Modelled variants of an antibody Fv against an HTH bat-type domain-containing protein from Nitrososphaerota

The target was an HTH bat-type domain-containing protein from Nitrososphaerota; the sequence used may be a single domain of it. Helix-turn-helix folds of this kind are commonly found in DNA-binding proteins.

Target sequence: MVTEKDESTLLLTFLHNMGYVDEERAVEVGELSAALDLDTERVEEILRRLESDGYVARTRQRGGMVSFYLTGKGVIRVCSIYT

The binder was an antibody Fv, a heavy and a light variable domain. Residues were numbered sequentially along each chain, not by an antibody scheme.

Starting design: VH: EVQLQQSGPELVKPGASVKMSCKASGYTFTYYKMHWVKQKPGQGLEWIGYINPSSGDAKYNEKFKGKATLTSDKSSSTAYMELSSLTSEDSAVYYCARMLDPGYWGQGTLVTVSA VL: DIVMTQSPATLSVTPGDRVSLSCRASQSINKMLHWYRQKSHESPRLLIKYANMLESGIPSRFSGSGSGSDFTLSINSVEPEDVGVYYCQNYGAIPYTFGSGTKLEIK

The predicted pose of the binder on its target:
Amino acid sequence: MVTEKDESTLLLTFLHNMGYVDEERAVEVGELSAALDLDTERVEEILRRLESDGYVARTRQRGGMVSFYLTGKGVIRVCSIYT
Amino acid sequence: EVQLQQSGPELVKPGASVKMSCKASGYTFTYYKMHWVKQKPGQGLEWIGYINPSSGDAKYNEKFKGKATLTSDKSSSTAYMELSSLTSEDSAVYYCARMLDPGYWGQGTLVTVSA
Amino acid sequence: DIVMTQSPATLSVTPGDRVSLSCRASQSINKMLHWYRQKSHESPRLLIKYANMLESGIPSRFSGSGSGSDFTLSINSVEPEDVGVYYCQNYGAIPYTFGSGTKLEIK
Repeated sequence: MVTEKDESTLLLTFLHNMGYVDEERAVEVGELSAALDLDTERVEEILRRLESDGYVARTRQRGGMVSFYLTGKGVIRVCSIYT
Repeated sequence: EVQLQQSGPELVKPGASVKMSCKASGYTFTYYKMHWVKQKPGQGLEWIGYINPSSGDAKYNEKFKGKATLTSDKSSSTAYMELSSLTSEDSAVYYCARMLDPGYWGQGTLVTVSA
Repeated sequence: DIVMTQSPATLSVTPGDRVSLSCRASQSINKMLHWYRQKSHESPRLLIKYANMLESGIPSRFSGSGSGSDFTLSINSVEPEDVGVYYCQNYGAIPYTFGSGTKLEIK
């Protein structure tokens, strides 16, 4: 059985592994969807929950595209997965 | 538990078409893209393409455009691949796969093209 | 298309050996590189994703490293069950090409 938790863990760990950790180093939702091999609407749903919990934050890049990055709280969450 | 159950082996003649299936269970079918991979006997892996079951959108390796057609049926959680104008070069095992987290692969469908 | 070059083609080892398998991409794919093992008569199994992230359920003796165009899969103490063919896969751009594989054998 695959749960929401598995997808959230993948997304957070990916952001950390790839260095998407501040406004200047953020990833567009479409690029994130392609990299994680997930449907874009599903990725947006996961991101909204992670944002609500304070693990990710959004920013706008040139051209108005919405991007996301891992917050300090998000980094701590990812580090707890490794312990 | 996640399972990808593929249809049984096919013995077909050159010039025919074959349509194989990949039935997914144990997860939400529309959340993940479904990939297809070719492996000729004793050889390596070749990526064919994927379908997004949510949108029906498919992406193909250019090498397989015109050869492979990817579709899916949300209501049965089943992905399909049709191979057309078969030649001996199409004789292979074809896998369906959910690539990531965790990755799951079907057991493969053997296609044998023989005169 | 991004060409993935794996070396060596075959690697014969003794249980307990530390081994390293090489994968080189023809252009930079950042960390968008996956590693698989295929045992005889089985489907491939994902081992390492995004160059260095261990897949759930894979033993910790497996590790991955590299970024850009040069990648390495390491097994710090080979076990007999590790026999099989190892493939790297470009995931940086469609088509998501595989390398030709490295066959791991026990002497």

Both the structures and the outcomes below were computed, not measured: each variant was judged on its modelled complex and the interface score derived from it.

In the starting model, the heavy chain covered the target loop D37 to D39 and the neighboring helix residues E7, L10 and R42. Heavy Y31 and K33 formed backbone-to-backbone hydrogen bonds with D39 and D37. Heavy H35 hydrogen-bonded to D37, heavy N52 to D39 and heavy Y32 to E7. The light chain covered a less polar patch: M32 sat against F14, M18 and A35, Y50 against F14 and A35, and M53 against T13 and N17. Light K31 and N52 hydrogen-bonded to N17, and light Y91 to D37.

The first variant carried the edit Y50F in the light chain. Light Y50 lay against F14 and A35 and hydrogen-bonded to the backbone of A35. The variant was a better predicted binder and became the baseline. Light F50 lost the hydrogen bond but kept both neighbors and added L36, while light N30 gained contact with M18. A ring without a hydroxyl probably suited these nonpolar side chains better.

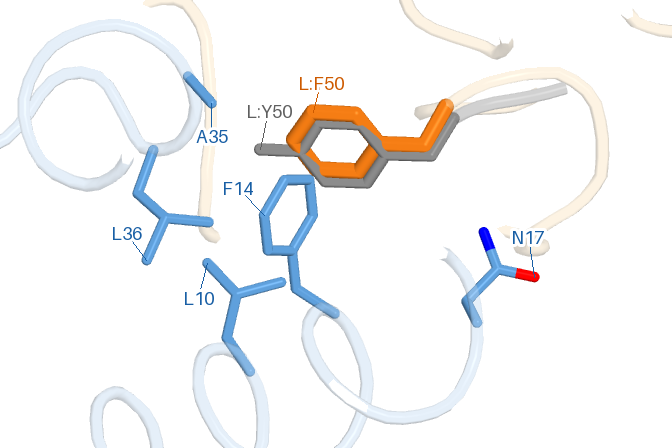
Light Y50F with target residues L10, F14, N17, A35 and L36; the old side chain is gray, the new one orange and the target blue. Dashes in these pictures mark polar contacts in a single prediction; the text goes by what most predictions agree on, which may be fewer bonds.

The next variant joined two light-chain edits, F50H/N52L. In the baseline, F50 touched F14, A35 and L36, and N52 made only marginal contact with N17. The variant came out behind in the prediction. H50 met F14, M18 and A35 but not L36, and L52 had no lasting contact. The pose also shifted: light Y91 gained A34 and A35, while light K31 lost its hydrogen bond to the backbone of N17. The more polar ring at position 50 may have fitted less well, but the two edits cannot be separated.

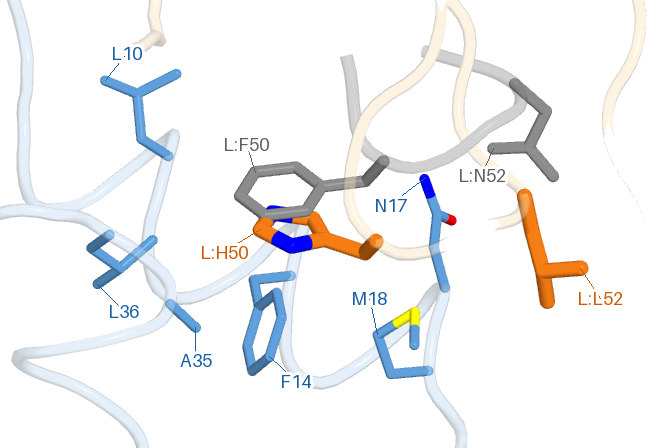
Light F50H/N52L with target residues L10, F14, N17, M18, A35 and L36.

Heavy S54G was then tested on the same baseline. Heavy S54 rested against D39. The prediction was essentially unchanged, although G54 scarcely reached D39. The small serine side chain therefore seemed to add little here.

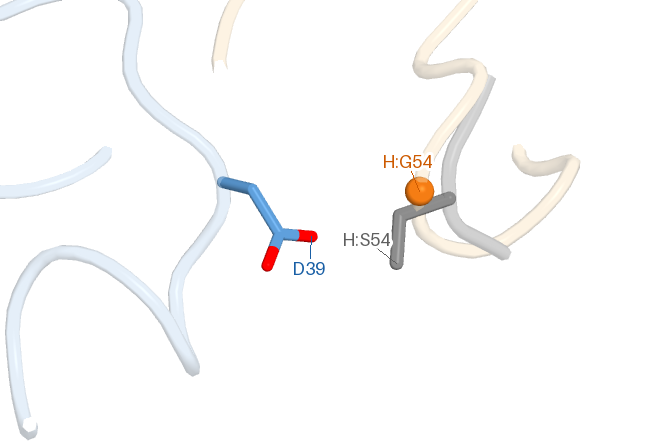
Heavy S54G with target residue D39.

Light F50E returned to the position facing F14, A35 and L36. It was a poorer predicted binder than the baseline. E50 hydrogen-bonded to N17 through both its backbone and its side chain, yet of the three nonpolar neighbors it kept only F14, and light M53 lost T13. An acidic group was probably a poor match for this greasy patch, even with new polar contacts.

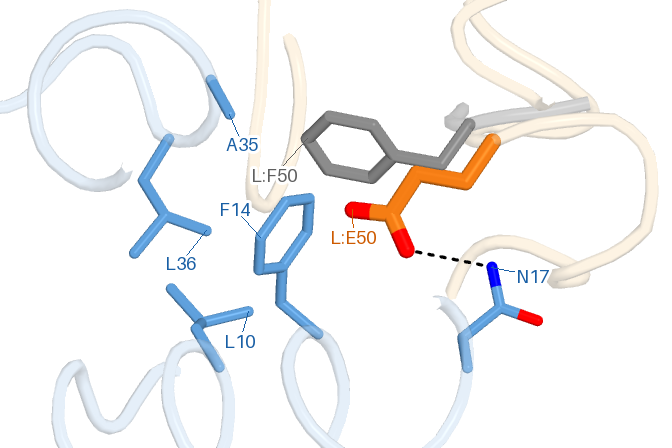
Light F50E with target residues L10, F14, N17, A35 and L36.

In heavy D101F, the aspartate being replaced sat against L10. The variant matched the baseline in the prediction. F101 spread over E7, L10, L36 and L38, and light F50 and M53 both gained L10, while light K31 lost M18. The wider nonpolar contact did not translate into a predicted gain, and the contacts do not show why.

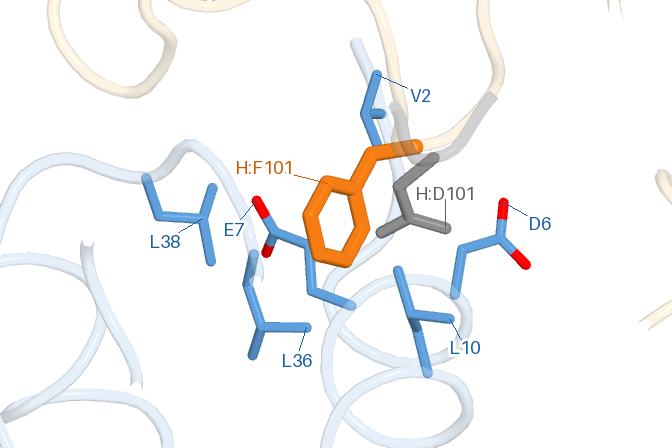
Heavy D101F with target residues V2, D6, E7, L10, L36 and L38.

The following variant paired heavy H35D with light Y91M. Both original residues hydrogen-bonded to D37, and heavy H35 also lay against it. This variant fell far behind the baseline, and the model gave no reliable placement from which to read new contacts. Heavy D35 would have put a second negative charge near D37, a likely source of repulsion, but the share owed to either edit remained unknown.

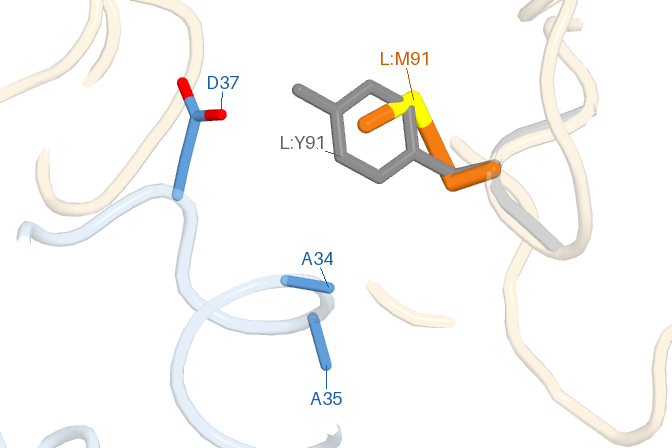
Light Y91M, laid onto the earlier design's pose, with target residues A34, A35 and D37.

Light Y91L changed that light-chain position alone, replacing the tyrosine that hydrogen-bonded to D37. It came out behind the baseline in the prediction. L91 held no lasting contact with the target. Leucine cannot form a side-chain hydrogen bond, which probably accounted for the loss.

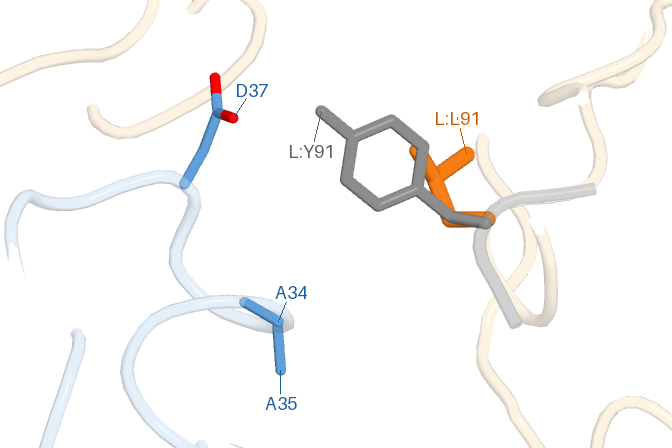
Light Y91L with target residues A34, A35 and D37.

Another pair combined heavy N52D with light Y91W. Heavy N52 hydrogen-bonded to D39, and light Y91 to D37. Predicted binding stayed level with the baseline. W91 hydrogen-bonded to the backbone of A35 and rested against D37, whereas heavy D52 placed a negative charge close to that of D39. Heavy S54 exchanged its packing against D39 for a hydrogen bond. The tryptophan's contacts may have offset an unfavorable charge pairing, though the pair did not isolate either effect.

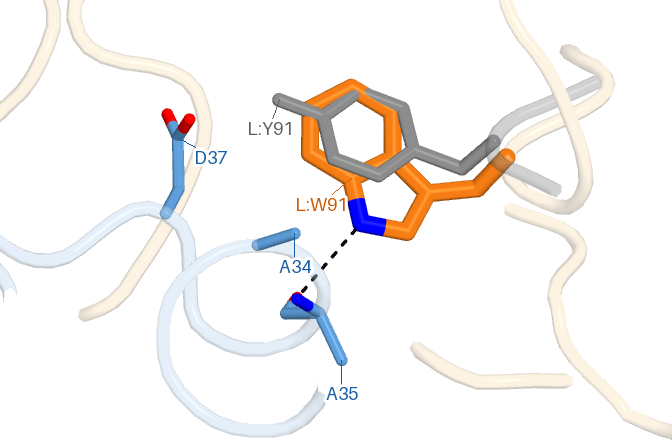
Light Y91W with target residues A34, A35 and D37.

Heavy Y31F removed a hydroxyl from a residue that bonded backbone-to-backbone with D39 and lay against R42. The variant was on a par with the baseline. F31 kept both contacts, which suggests that the hydroxyl contributed little.

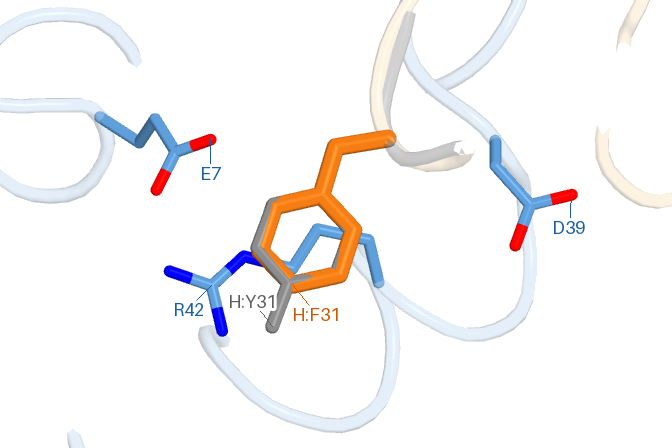
Heavy Y31F with target residues E7, D39 and R42.

Heavy P102I altered a residue at the edge of the interface, where P102 only grazed V2. The prediction did not move appreciably. I102 did settle against V2, but this extra nonpolar contact near the target's first residues brought no visible benefit.

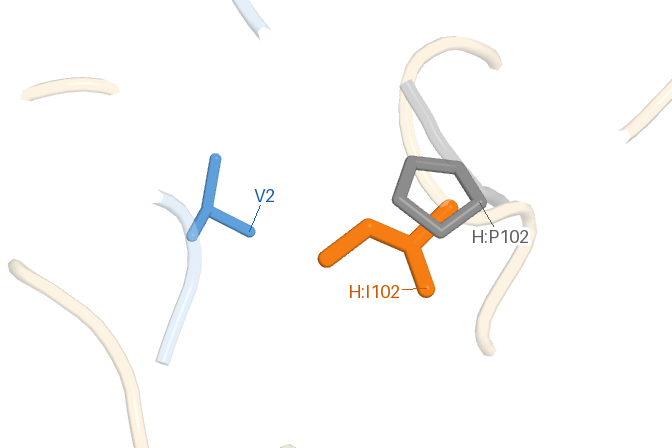
Heavy P102I with target residue V2.

Light K49R exchanged one positively charged framework residue for another; K49 had only slight contact with L10. The variant was a poorer predicted binder than the baseline. R49 had the same slight contact with L10, so the contacts did not explain the drop.

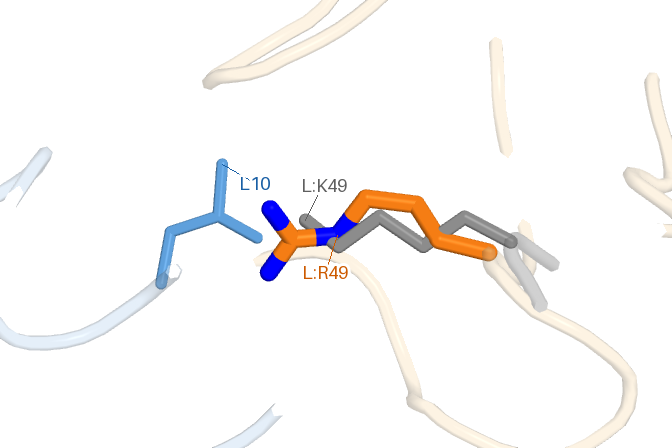
Light K49R with target residue L10.

Heavy K33F replaced a lysine that formed a backbone-to-backbone hydrogen bond with D37 and lay against the same residue. The variant came out ahead in the prediction and became the new baseline, now carrying light Y50F and heavy K33F. F33 kept the backbone bond and the D37 contact and added L38. On the light chain, M32 gained contact with M18, Y91 with D37, and the backbone of F50 a hydrogen bond to N17. The aromatic ring probably used the nonpolar surface of L38 in a way the charged lysine had not.

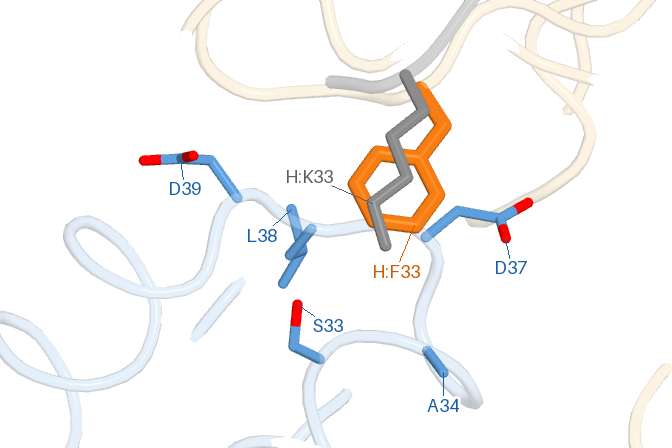
Heavy K33F with target residues S33, A34, D37, L38 and D39.

Heavy F33R put a positive charge back at the position that now touched D37 and L38. This was a poorer predicted binder than the baseline. R33 hydrogen-bonded to the target's S33 and stayed against D37, but the backbone bond to D37 and the contact with L38 were gone. Heavy S54 also lost D39, and light F50 its bond to N17. Charge attraction to D37 apparently did not make up for the lost aromatic contact.

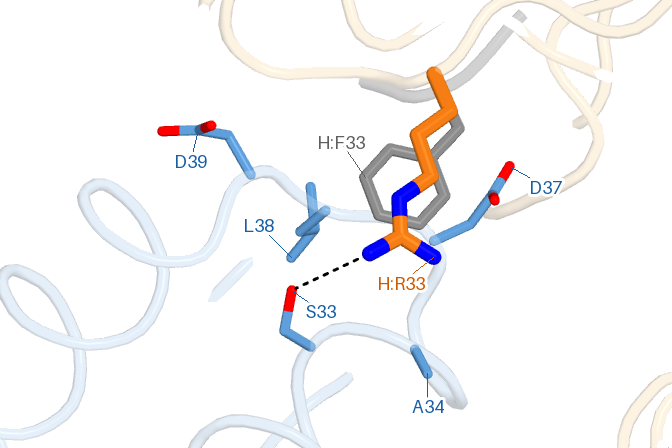
Heavy F33R with target residues S33, A34, D37, L38 and D39.

Two heavy-chain edits came next, Y27S/D101I. Y27 had no lasting contact with the target, and D101 sat against L10. The variant was a better predicted binder, and both edits were carried forward. S27 now touched V2, the neighboring G26 formed a backbone-to-backbone hydrogen bond with V2, and I101 lay against E7, L10 and L38. A nonpolar side chain facing L10 and L38 was a plausible help, but D101F had brought no gain on an earlier baseline, so the credit could not be divided.

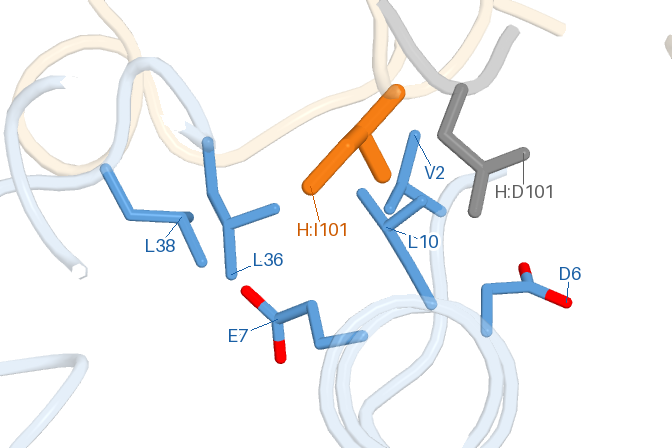
Heavy D101I with target residues V2, D6, E7, L10, L36 and L38.

Heavy Y31S/F33V reduced two aromatic residues at once. Y31 bonded to the backbone of D39 through its own backbone and lay against R42; F33 did likewise with the backbone of D37 and rested against S33, D37 and L38. The variant came out behind the baseline. S31 kept its listed contacts, while V33 kept D37 but lost S33 and L38. Heavy S54 lost its hydrogen bond to D39, and light F50 its bond to N17. The smaller side chains probably covered less of the target, although the edits were not tested separately.

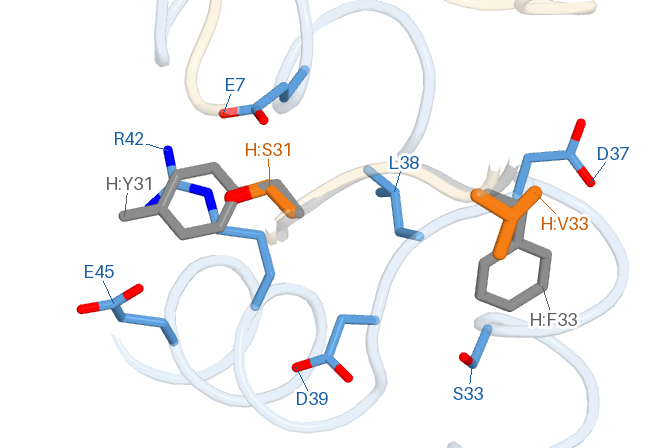
Heavy Y31S/F33V with target residues E7, S33, D37, L38, D39, R42 and E45.

Light K31I removed a lysine that hydrogen-bonded to both the backbone and the side chain of N17. Predicted binding was about equal to the baseline. I31 lay against N17 and M18 instead, while heavy G26 and S27 lost V2 and light M32 lost M18. Nonpolar contact may have compensated for the missing hydrogen bonds.

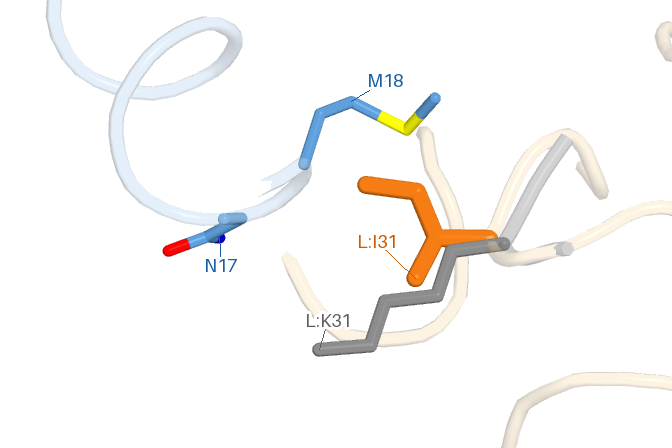
Light K31I with target residues N17 and M18.

The overall best design was therefore the baseline carrying light Y50F and heavy K33F/Y27S/D101I. It was a far better predicted binder than the starting design, and its modelled interface was confident.

Final design: VH: EVQLQQSGPELVKPGASVKMSCKASGSTFTYYFMHWVKQKPGQGLEWIGYINPSSGDAKYNEKFKGKATLTSDKSSSTAYMELSSLTSEDSAVYYCARMLIPGYWGQGTLVTVSA VL: DIVMTQSPATLSVTPGDRVSLSCRASQSINKMLHWYRQKSHESPRLLIKFANMLESGIPSRFSGSGSGSDFTLSINSVEPEDVGVYYCQNYGAIPYTFGSGTKLEIK

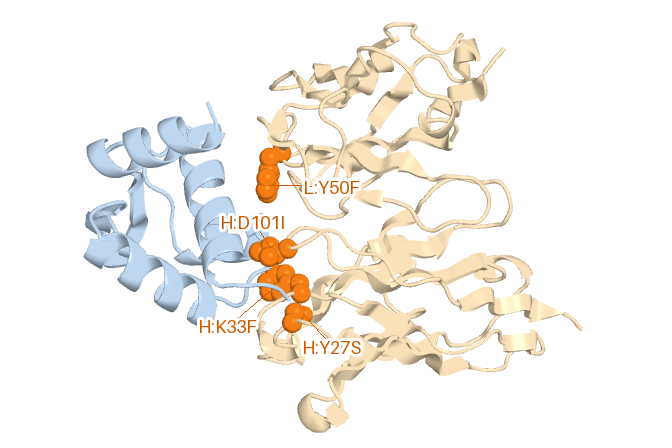
The whole final complex, with the target pale blue, the binder pale orange and the side chains that differ from the start as orange spheres.

Taken together, the predictions favored a binder that met the D37 to D39 loop with the heavy chain and the F14, N17 and L36 region with the light chain. At light position 50 they favored phenylalanine: tyrosine and glutamate were both poorer, as was histidine when paired with N52L. At heavy position 33 they favored an aromatic ring against D37 and L38 over lysine or arginine; valine also fared worse, but only alongside Y31S. Light position 91 called for a side chain able to hydrogen-bond, since leucine lost ground while tryptophan, paired with heavy N52D, held level. Heavy position 101 tolerated phenylalanine, and isoleucine belonged to an improved pair, so a nonpolar residue there was reasonable but unproven. Heavy positions 31, 54 and 102 and light position 31 accepted the single edits tried, and so offered freedom more than gain. The predictions advised against acidic or strongly polar groups facing F14 and L36, and urged caution with added negative charge near D37 and D39. Light K49 was best left alone, for reasons the contacts did not reveal.